# Substitutions in a nanobody directed at a Rieske domain-containing protein

The target is a Rieske domain-containing protein from Actinomadura rubrobrunea.

Target sequence: MTASDRVRVSVSTGATRCERRTCPFTAMISIHINDRSINRTYDMCWLHWRNLVALHANGGASVHYEDQAVELIARAN

Starting nanobody, numbered sequentially along the chain: QVQLVESGGGLVQAGGSLRLSCAASGSILSLSDVGWYRQAPGKQRELVAAITRGGRTDYADSVKGRFTLSRDNAKNTVYLQMNSLKPEDTAVYYCNVDDPRSYWGQGTQVTVSS

Computed backbone of the complex, before any changes:
């Protein structure tokens, strides 16, 4: 993990549900936030992952996409 | 200013079909992921289907296999095909875009009689 990156985007490793409240979809993208007072990982579906990244990036957080996430996102779009 | 307009709702017998449309002013839908929500009286709004800007779809278990989302980017429209409708599908259906602001349509009523 790059120590300077405050947001890291990876492929979700489990059959977990999207962590957006009440979302029924399977998580596809894992987002590790180390920004301000937050240090945790969120699993997010295709509908909700971009907004979480944008929330932190718009506040100035550096974002790193792992290679497998780049590939998965490209195929899904 | 972006406006979303749902259409295609109505009254249908159980087992029937309806096709809902979500149309937008401007080109916002061609660049955005779209969610379809529904809300029955006295219940919380629930997400039932989503389509990404690239056309990938996902569905809640309660509608999987019966509902199909598609998009026509040339017409800036997203369609929700609803087949094998059940009385429990009765609700107001809304399309939604969050990018970066949240946009909601006014909703279209779907009523499924037994």
């Amino acid at each position: 993990m790059t120590a300077s990156d405050r947001v890291r985007v990876s492929v979700s490793t489990g059959a977990t549900r999207c962590e957006r409240r009440t979302c029924p979809f399977t998580a596809m993208i894992s987002i590790h936030i180390n920004d301000r007072s937050i240090n945790r990982t969120y699993d997010m579906c295709w509908l909700h992952w971009r907004n979480l990244v944008a929330l932190h990036a718009n506040g100035g957080a550096s974002v790193h996409y792992e290679d497998q996430a780049v590939e998965l996102i490209a195929r899904a779009n | 200013q972006v406006q979303l307009v749902e259409s295609g709702g109505g009254l249908v017998q159980a087992g029937g079909s309806l096709r809902l449309s979500c149309a937008a002013s401007g080109s916002i839908l061609s660049l955005s992921d779209v969610g379809w929500y529904r809300q029955a009286p006295g219940k919380q709004r629930e997400l039932v289907a989503a389509i990404t800007r690239g056309g990938r779809t996902d569905y809640a278990d309660s509608v999987k296999g019966r509902f199909t989302l598609s998009r026509d980017n040339a017409k800036n429209t997203v369609y929700l095909q609803m087949n094998s409708l059940k009385p429990e599908d009765t609700a107001v259906y809304y399309c939604n875009v969050d990018d970066p602001r949240s946009y909601w349509g006014q909703g279209t009523q779907v009523t499924v009689s037994s």

All structures and outcomes here are computed rather than measured, so experiments might show otherwise.

## Variant 1: R56A

With R56A, the predicted interface is likely better than that of the starting design. In the binder's CDR2, Arg56 lies against target Trp46 and Ala76, which alanine only grazes. Two contacts appear elsewhere: binder Asp58 hydrogen-bonds to the backbone of target Thr26, and binder Asp61 forms a salt bridge with target Arg17. Removing the long, charged side chain may let the neighbouring segment settle more favorably. R56A is carried forward, and this design becomes the baseline, the best so far.

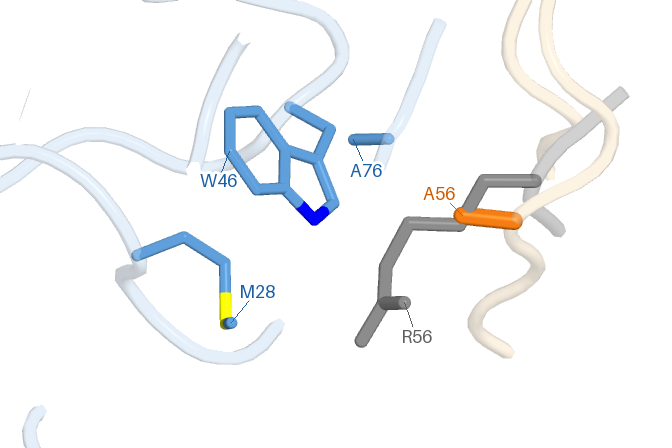
R56A beside target Met28, Trp46 and Ala76, with the old side chain in gray, the new one in orange and target residues in blue. These views use one predicted model apiece and draw its polar contacts as dashes; a bond that most other predictions lack is treated as absent in the text.

## Variant 2: G54H and D58A

G54H with D58A counts as a heavy loss for predicted binding. In the baseline, binder Gly54 skims target Ala76 and Asn77, while binder Asp58 rests on target Phe25 and bonds to the Thr26 backbone. The variant cannot be placed reliably on the target. Histidine might crowd a close approach, and alanine cannot supply the aspartate's hydrogen bond, but the two effects are not separated.

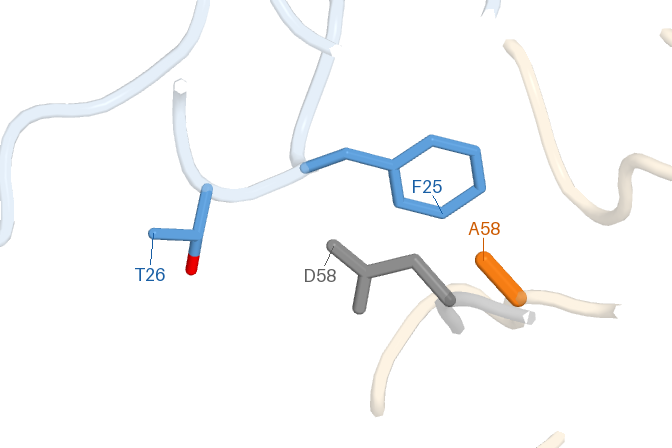
D58A with target Phe25 and Thr26.

## Variant 3: R53G and D98N

Incorporating R53G and D98N is predicted to reduce affinity sharply. Binder Arg53 lies against target Arg50 and Asn77, despite the two arginines' like charges, and Asp98 in CDR3 hydrogen-bonds to target Asn51. Neither replacement holds a lasting contact. The binder also shifts, parting its framework Leu47 from target Leu47 and breaking the bonds from its Thr52 and Asp58 to the target backbone. The damage thus seems to spread well beyond the substituted sites.

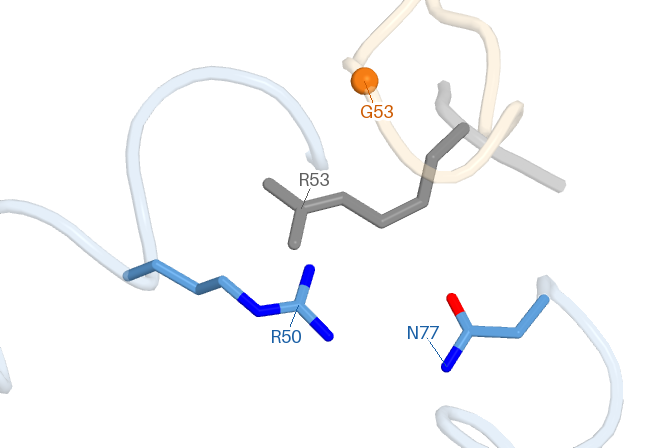
R53G with target Arg50 and Asn77.

## Variant 4: T52Q and D58G

With T52Q and D58G, the nanobody is expected to bind far more loosely than the baseline. Binder Thr52 normally sits against target Trp46 and hydrogen-bonds to the Ala76 backbone, much as binder Asp58 does with target Phe25 and Thr26. No dependable arrangement emerges for the variant. Glutamine may be too long for the first bond and glycine has no side chain for the second, so two CDR2 anchors are plausibly lost together.

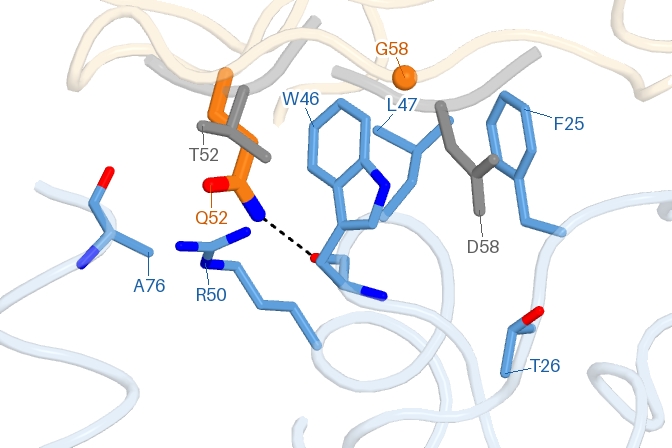
T52Q and D58G among target Phe25, Thr26, Trp46, Leu47, Arg50 and Ala76.

## Variant 5: D33M and A50I

Relative to the baseline, D33M with A50I seems to leave predicted complex formation about the same. In CDR1, Asp33 gives up its salt bridge with target Arg50, and methionine instead lies on target Trp46 and Leu47. Binder Ile50 touches target Phe25 and Leu47, as alanine does. Binder Gly54 gains a main-chain hydrogen bond with target Ala76, and the charge of binder Arg53 is no longer close to target Arg50. These gains may simply offset the lost salt bridge. Neither substitution is kept.

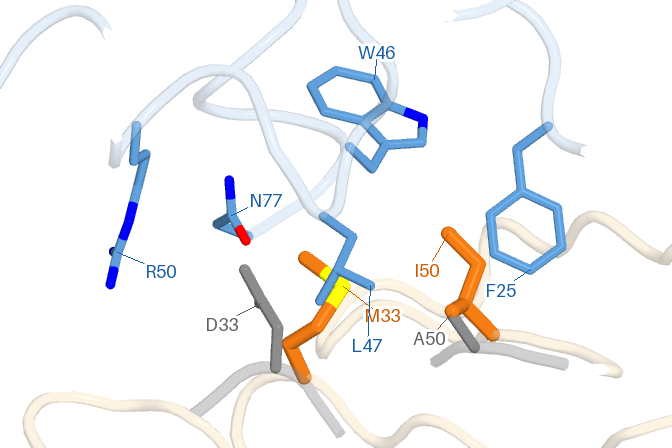
D33M and A50I with target Phe25, Trp46, Leu47, Arg50 and Asn77.

## Variant 6: D33S and D98I

The calculations indicate that D33S with D98I strongly disfavors complex formation. The two binder aspartates engage neighbouring helical residues of the target, Asp33 pairing with Arg50 and Asp98 bonding to Asn51. Without them, the binder's position is uncertain. Serine offers little nonpolar surface in exchange for the salt bridge, and the isoleucine side chain cannot hydrogen-bond, which together may leave this helix poorly held.

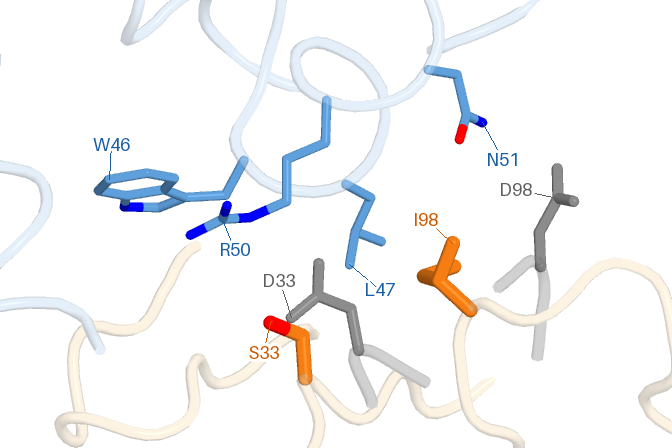
D33S and D98I with target Trp46, Leu47, Arg50 and Asn51.

## Variant 7: R53Y and D98E

The predicted interface with R53Y and D98E is likely far worse than that of the baseline. At stake are the contacts of binder Arg53 with target Arg50 and Asn77, and of binder Asp98 with target Asn51. Tyrosine removes a like-charge pairing and glutamate preserves the negative charge, yet no reliable complex results. A rigid ring or a longer acid may fit poorly, but the contacts do not establish the cause.

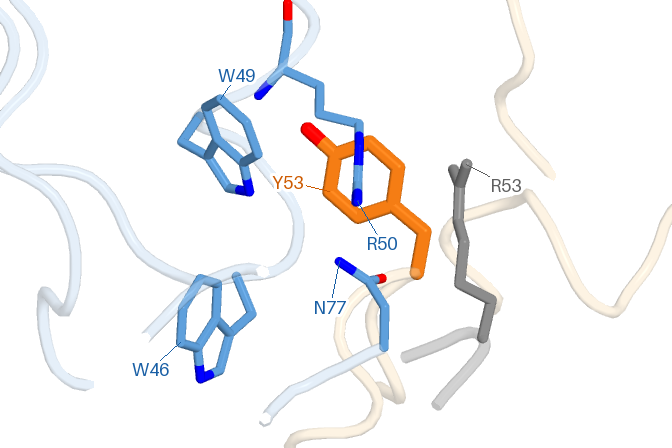
R53Y, with the variant laid onto the earlier design's pose, near target Trp46, Trp49, Arg50 and Asn77.

## Variant 8: D33Q and A56N

D33Q with A56N amounts to a large setback for predicted binding. Glutamine cannot reproduce the salt bridge from binder Asp33 to target Arg50, and asparagine puts a polar amide where binder Ala56 brushes the largely nonpolar target Trp46 and Ala76. Either could be costly, although the modelled complex is too uncertain to show which.

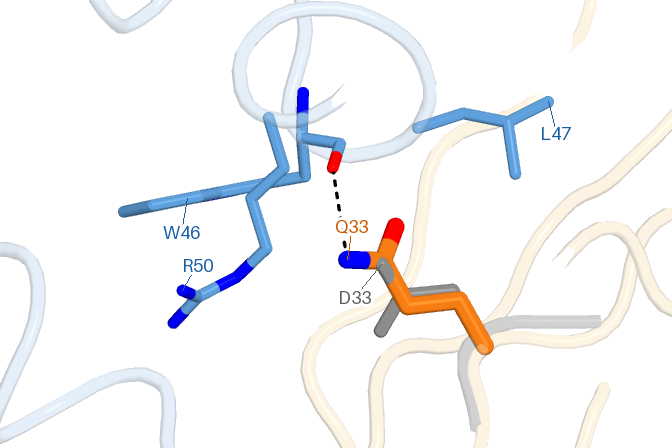
D33Q with target Trp46, Leu47 and Arg50.

## Variant 9: D58R

Incorporating D58R is expected to reduce affinity greatly. Binder Asp58 lies against target Phe25 and hydrogen-bonds to the Thr26 backbone, whereas the arginine variant finds no convincing placement. This single substitution shows that position 58 is sensitive in its own right. A short hydrogen-bond acceptor seems to be needed, which also fits the losses in the variants carrying alanine and glycine here. The baseline still contains only R56A.

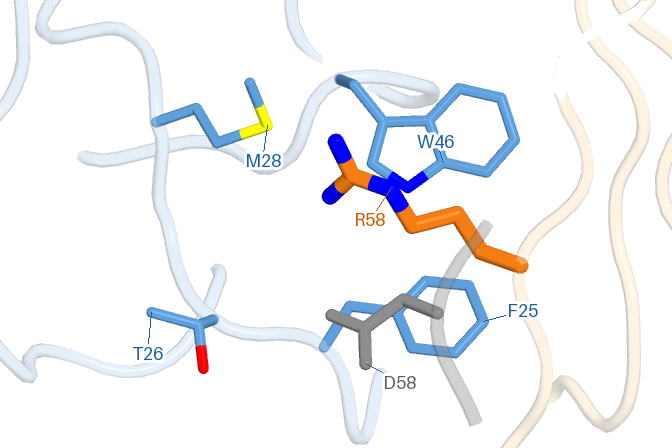
D58R with target Phe25, Thr26, Met28 and Trp46.

## Variant 10: D33T and A56I

With D33T and A56I, the nanobody is predicted to bind more tightly than the baseline. Binder Thr33 settles on target Trp46 and Leu47, and binder Asp99 takes over the salt bridge to target Arg50. Target Ala76 is now more fully enclosed, with binder Ile56 and Thr52 against it and Gly54 bonding to it backbone to backbone.

Binder Arg53 loses both its charge conflict with target Arg50 and its packing against Asn77, while binder Ala50 parts from target Leu47. The two branched side chains plausibly suit this nonpolar surface, though neither can be credited alone. Both enter the baseline.

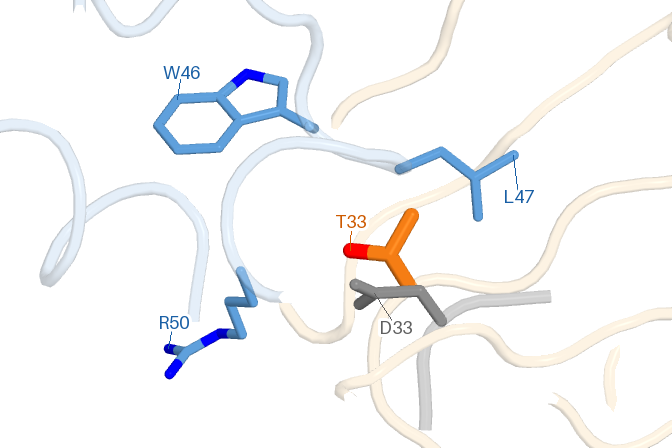
D33T with target Trp46, Leu47 and Arg50.

## Variant 11: T33Y and P100R

Relative to the baseline, T33Y with P100R appears to disfavor the modelled complex. Binder Tyr33 keeps contact with target Trp46, reaches Arg50 and hydrogen-bonds to Asn77, but leaves target Leu47. The backbone bond from binder Pro100 to target Asn51 disappears, and Arg100 finds no stable partner, although the binder's Asp98 backbone gains a bond to target Arg50. The new contacts apparently do not repay those lost, and both substitutions are dropped.

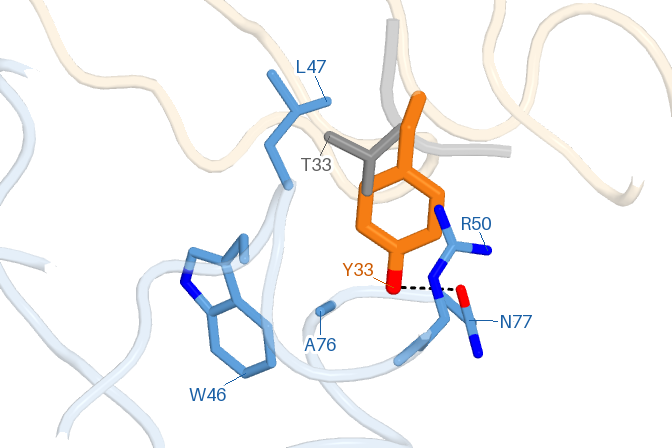
T33Y with target Trp46, Leu47, Arg50, Ala76 and Asn77.

## Variant 12: D98S

The calculations indicate that D98S is roughly neutral toward complex formation. In the present baseline, binder Asp98 forms a salt bridge with target Arg20 and rests against Asn51. Serine hydrogen-bonds to that asparagine instead, and binder Arg53 regains its packing against target Asn77. A negative charge at position 98 therefore seems dispensable in this setting, which cautions against blaming the earlier paired losses on this position alone. Asp98 stays.

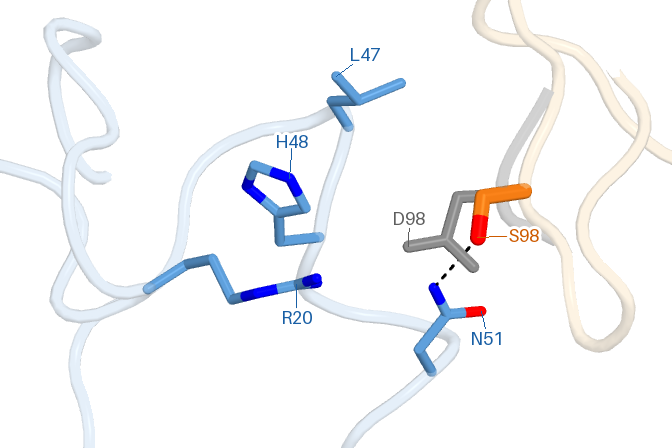
D98S with target Arg20, Leu47, His48 and Asn51.

## Variant 13: S30R and P100S

With S30R and P100S, the predicted interface is likely better than that of the baseline. Neither new residue touches the target consistently, and the backbone bond from binder position 100 to target Asn51 is lost. The binder's Asp98 backbone now bonds to Asn51 instead, its Asp99 switches from target Arg50 to Arg20, and its Thr33 gains a hydrogen bond to the target Trp46 backbone. The benefit seems indirect: replacing the rigid proline with a small residue may let CDR3 rearrange, though a contribution from Arg30 cannot be excluded. Both substitutions are carried forward.

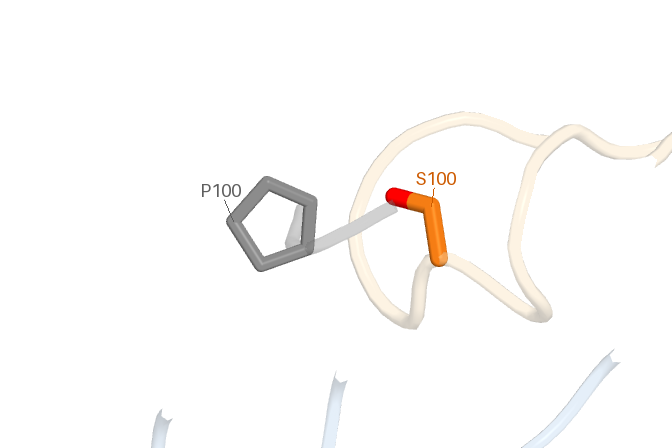
P100S, with the old binder laid onto the new pose and no target residue near enough to draw.

## Variant 14: L31M and D99N

L31M with D99N counts as a loss for predicted binding. Binder Leu31 only skirts target Arg50 and Asn77, but binder Asp99 forms a salt bridge with target Arg20, lies against Leu47 and His48, and hydrogen-bonds to His48. Neither replacement keeps a persistent contact, and the bond from the binder's Asp98 backbone to target Asn51 also goes. Uncompensated loss of the CDR3 contacts is the likelier cause, although D99N is not tested alone. The baseline stands.

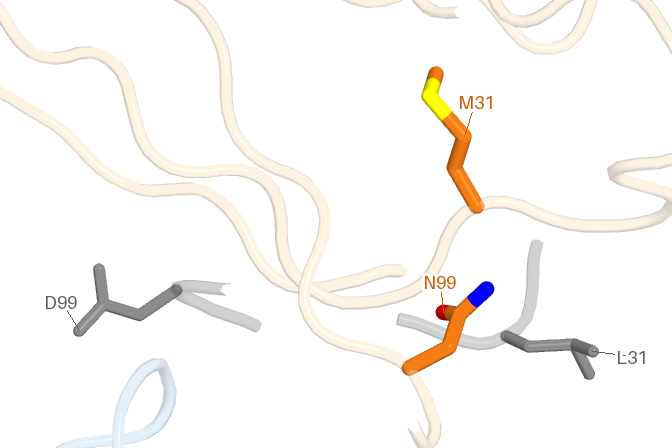
D99N and L31M, with the old binder laid onto the new pose and no target residue within drawing range.

## Variant 15: D98Y and D99S

Incorporating D98Y and D99S is not expected to alter affinity appreciably. Binder Ser99 only grazes target Asn51, but binder Tyr98 hydrogen-bonds to target Arg20 and spreads across Arg20, Leu47, His48 and Asn51. Binder Thr33 loses its bond to the target Trp46 backbone, and binder Leu47 leaves target Cys23. Tyrosine appears to cover much of what Asp99 vacates, suggesting that this patch can be served from either position. The pair is not adopted.

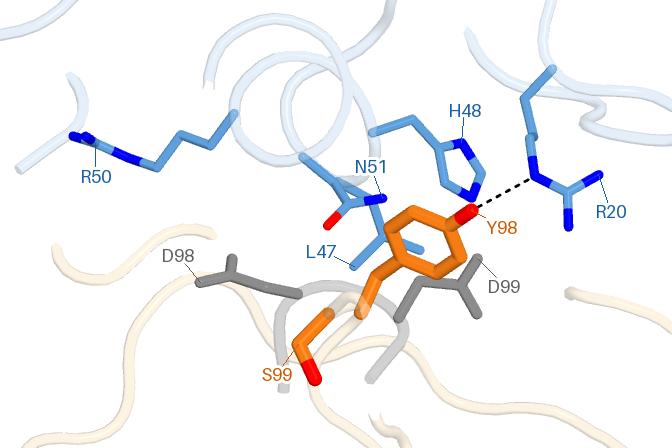
D98Y and D99S with target Arg20, Leu47, His48, Arg50 and Asn51.

## Variant 16: G54S

With G54S, the nanobody is predicted to bind much as the baseline does. Serine keeps the main-chain bond from binder position 54 to target Ala76, rests against that residue, and adds hydrogen bonds to the backbone of target Arg75 and Ala76. Binder Arg53 also gains a main-chain bond with Ala76. These extra contacts bring no evident benefit, perhaps because they replace bonds to water. Gly54 is retained.

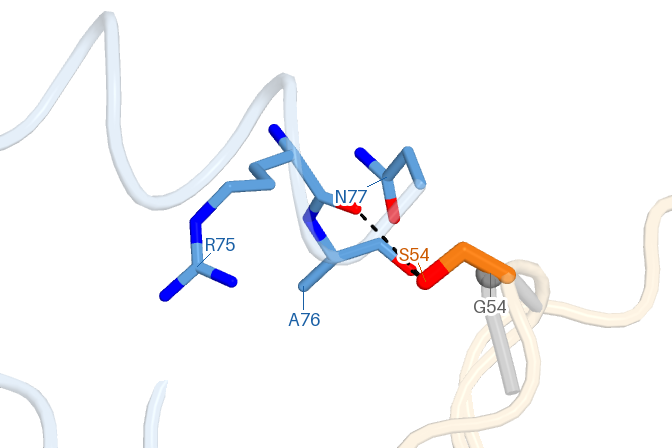
G54S with target Arg75, Ala76 and Asn77.

## The resulting design: S30R, D33T, R56I and P100S

The best design overall is variant 13, whose predicted binding is far better than that of the starting nanobody and whose interface is modelled with confidence. It carries S30R, D33T, P100S and R56I, the last reached by way of alanine.

Final sequence: QVQLVESGGGLVQAGGSLRLSCAASGSILRLSTVGWYRQAPGKQRELVAAITRGGITDYADSVKGRFTLSRDNAKNTVYLQMNSLKPEDTAVYYCNVDDSRSYWGQGTQVTVSS

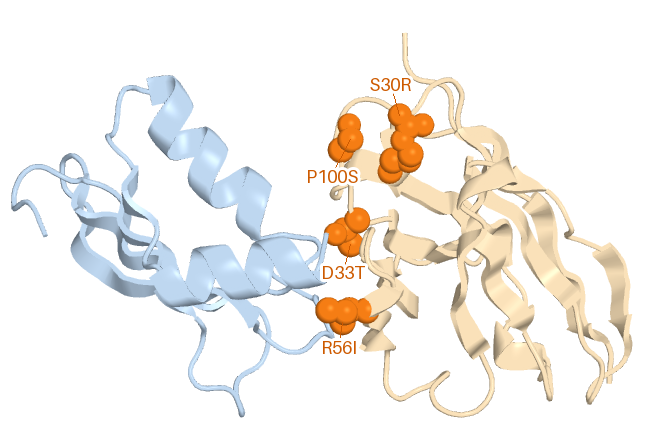
The whole final complex, with the target in pale blue, the binder in pale orange and side chains that differ from the start as orange spheres.

## What the target asks of a binder

The predictions favor a CDR2 that hydrogen-bonds to the backbone of the target's terminal and loop segments. Binder Asp58, a short acceptor at target Thr26, has the most direct support. Binder Thr52 and Gly54 bond to target Ala76, and binder Arg53 to target Asn77. Position 54 also accepts serine, without gain.

Nonpolar contact surrounds these bonds. Binder Leu47, Ala50 and Ala60 cover the target loop from Cys23 to Phe25, and binder Ile56 meets target Ala76. At binder position 33, the favored design has a compact threonine that both bonds to the target backbone and lies on Trp46 and Leu47. CDR3 is best placed when it engages target Arg20, His48 and Asn51, through Asp99 and the Asp98 backbone or, about equally well, through Tyr98 paired with Ser99.

The predictions argue against replacing binder Asp58, restoring arginine at 56, or removing Asp99 without covering its patch. They also disfavor the variants that replace Thr52 or Arg53, put histidine at 54, or put serine, glutamine or tyrosine at 33, although these warnings, like that for Asp99, rest on paired substitutions.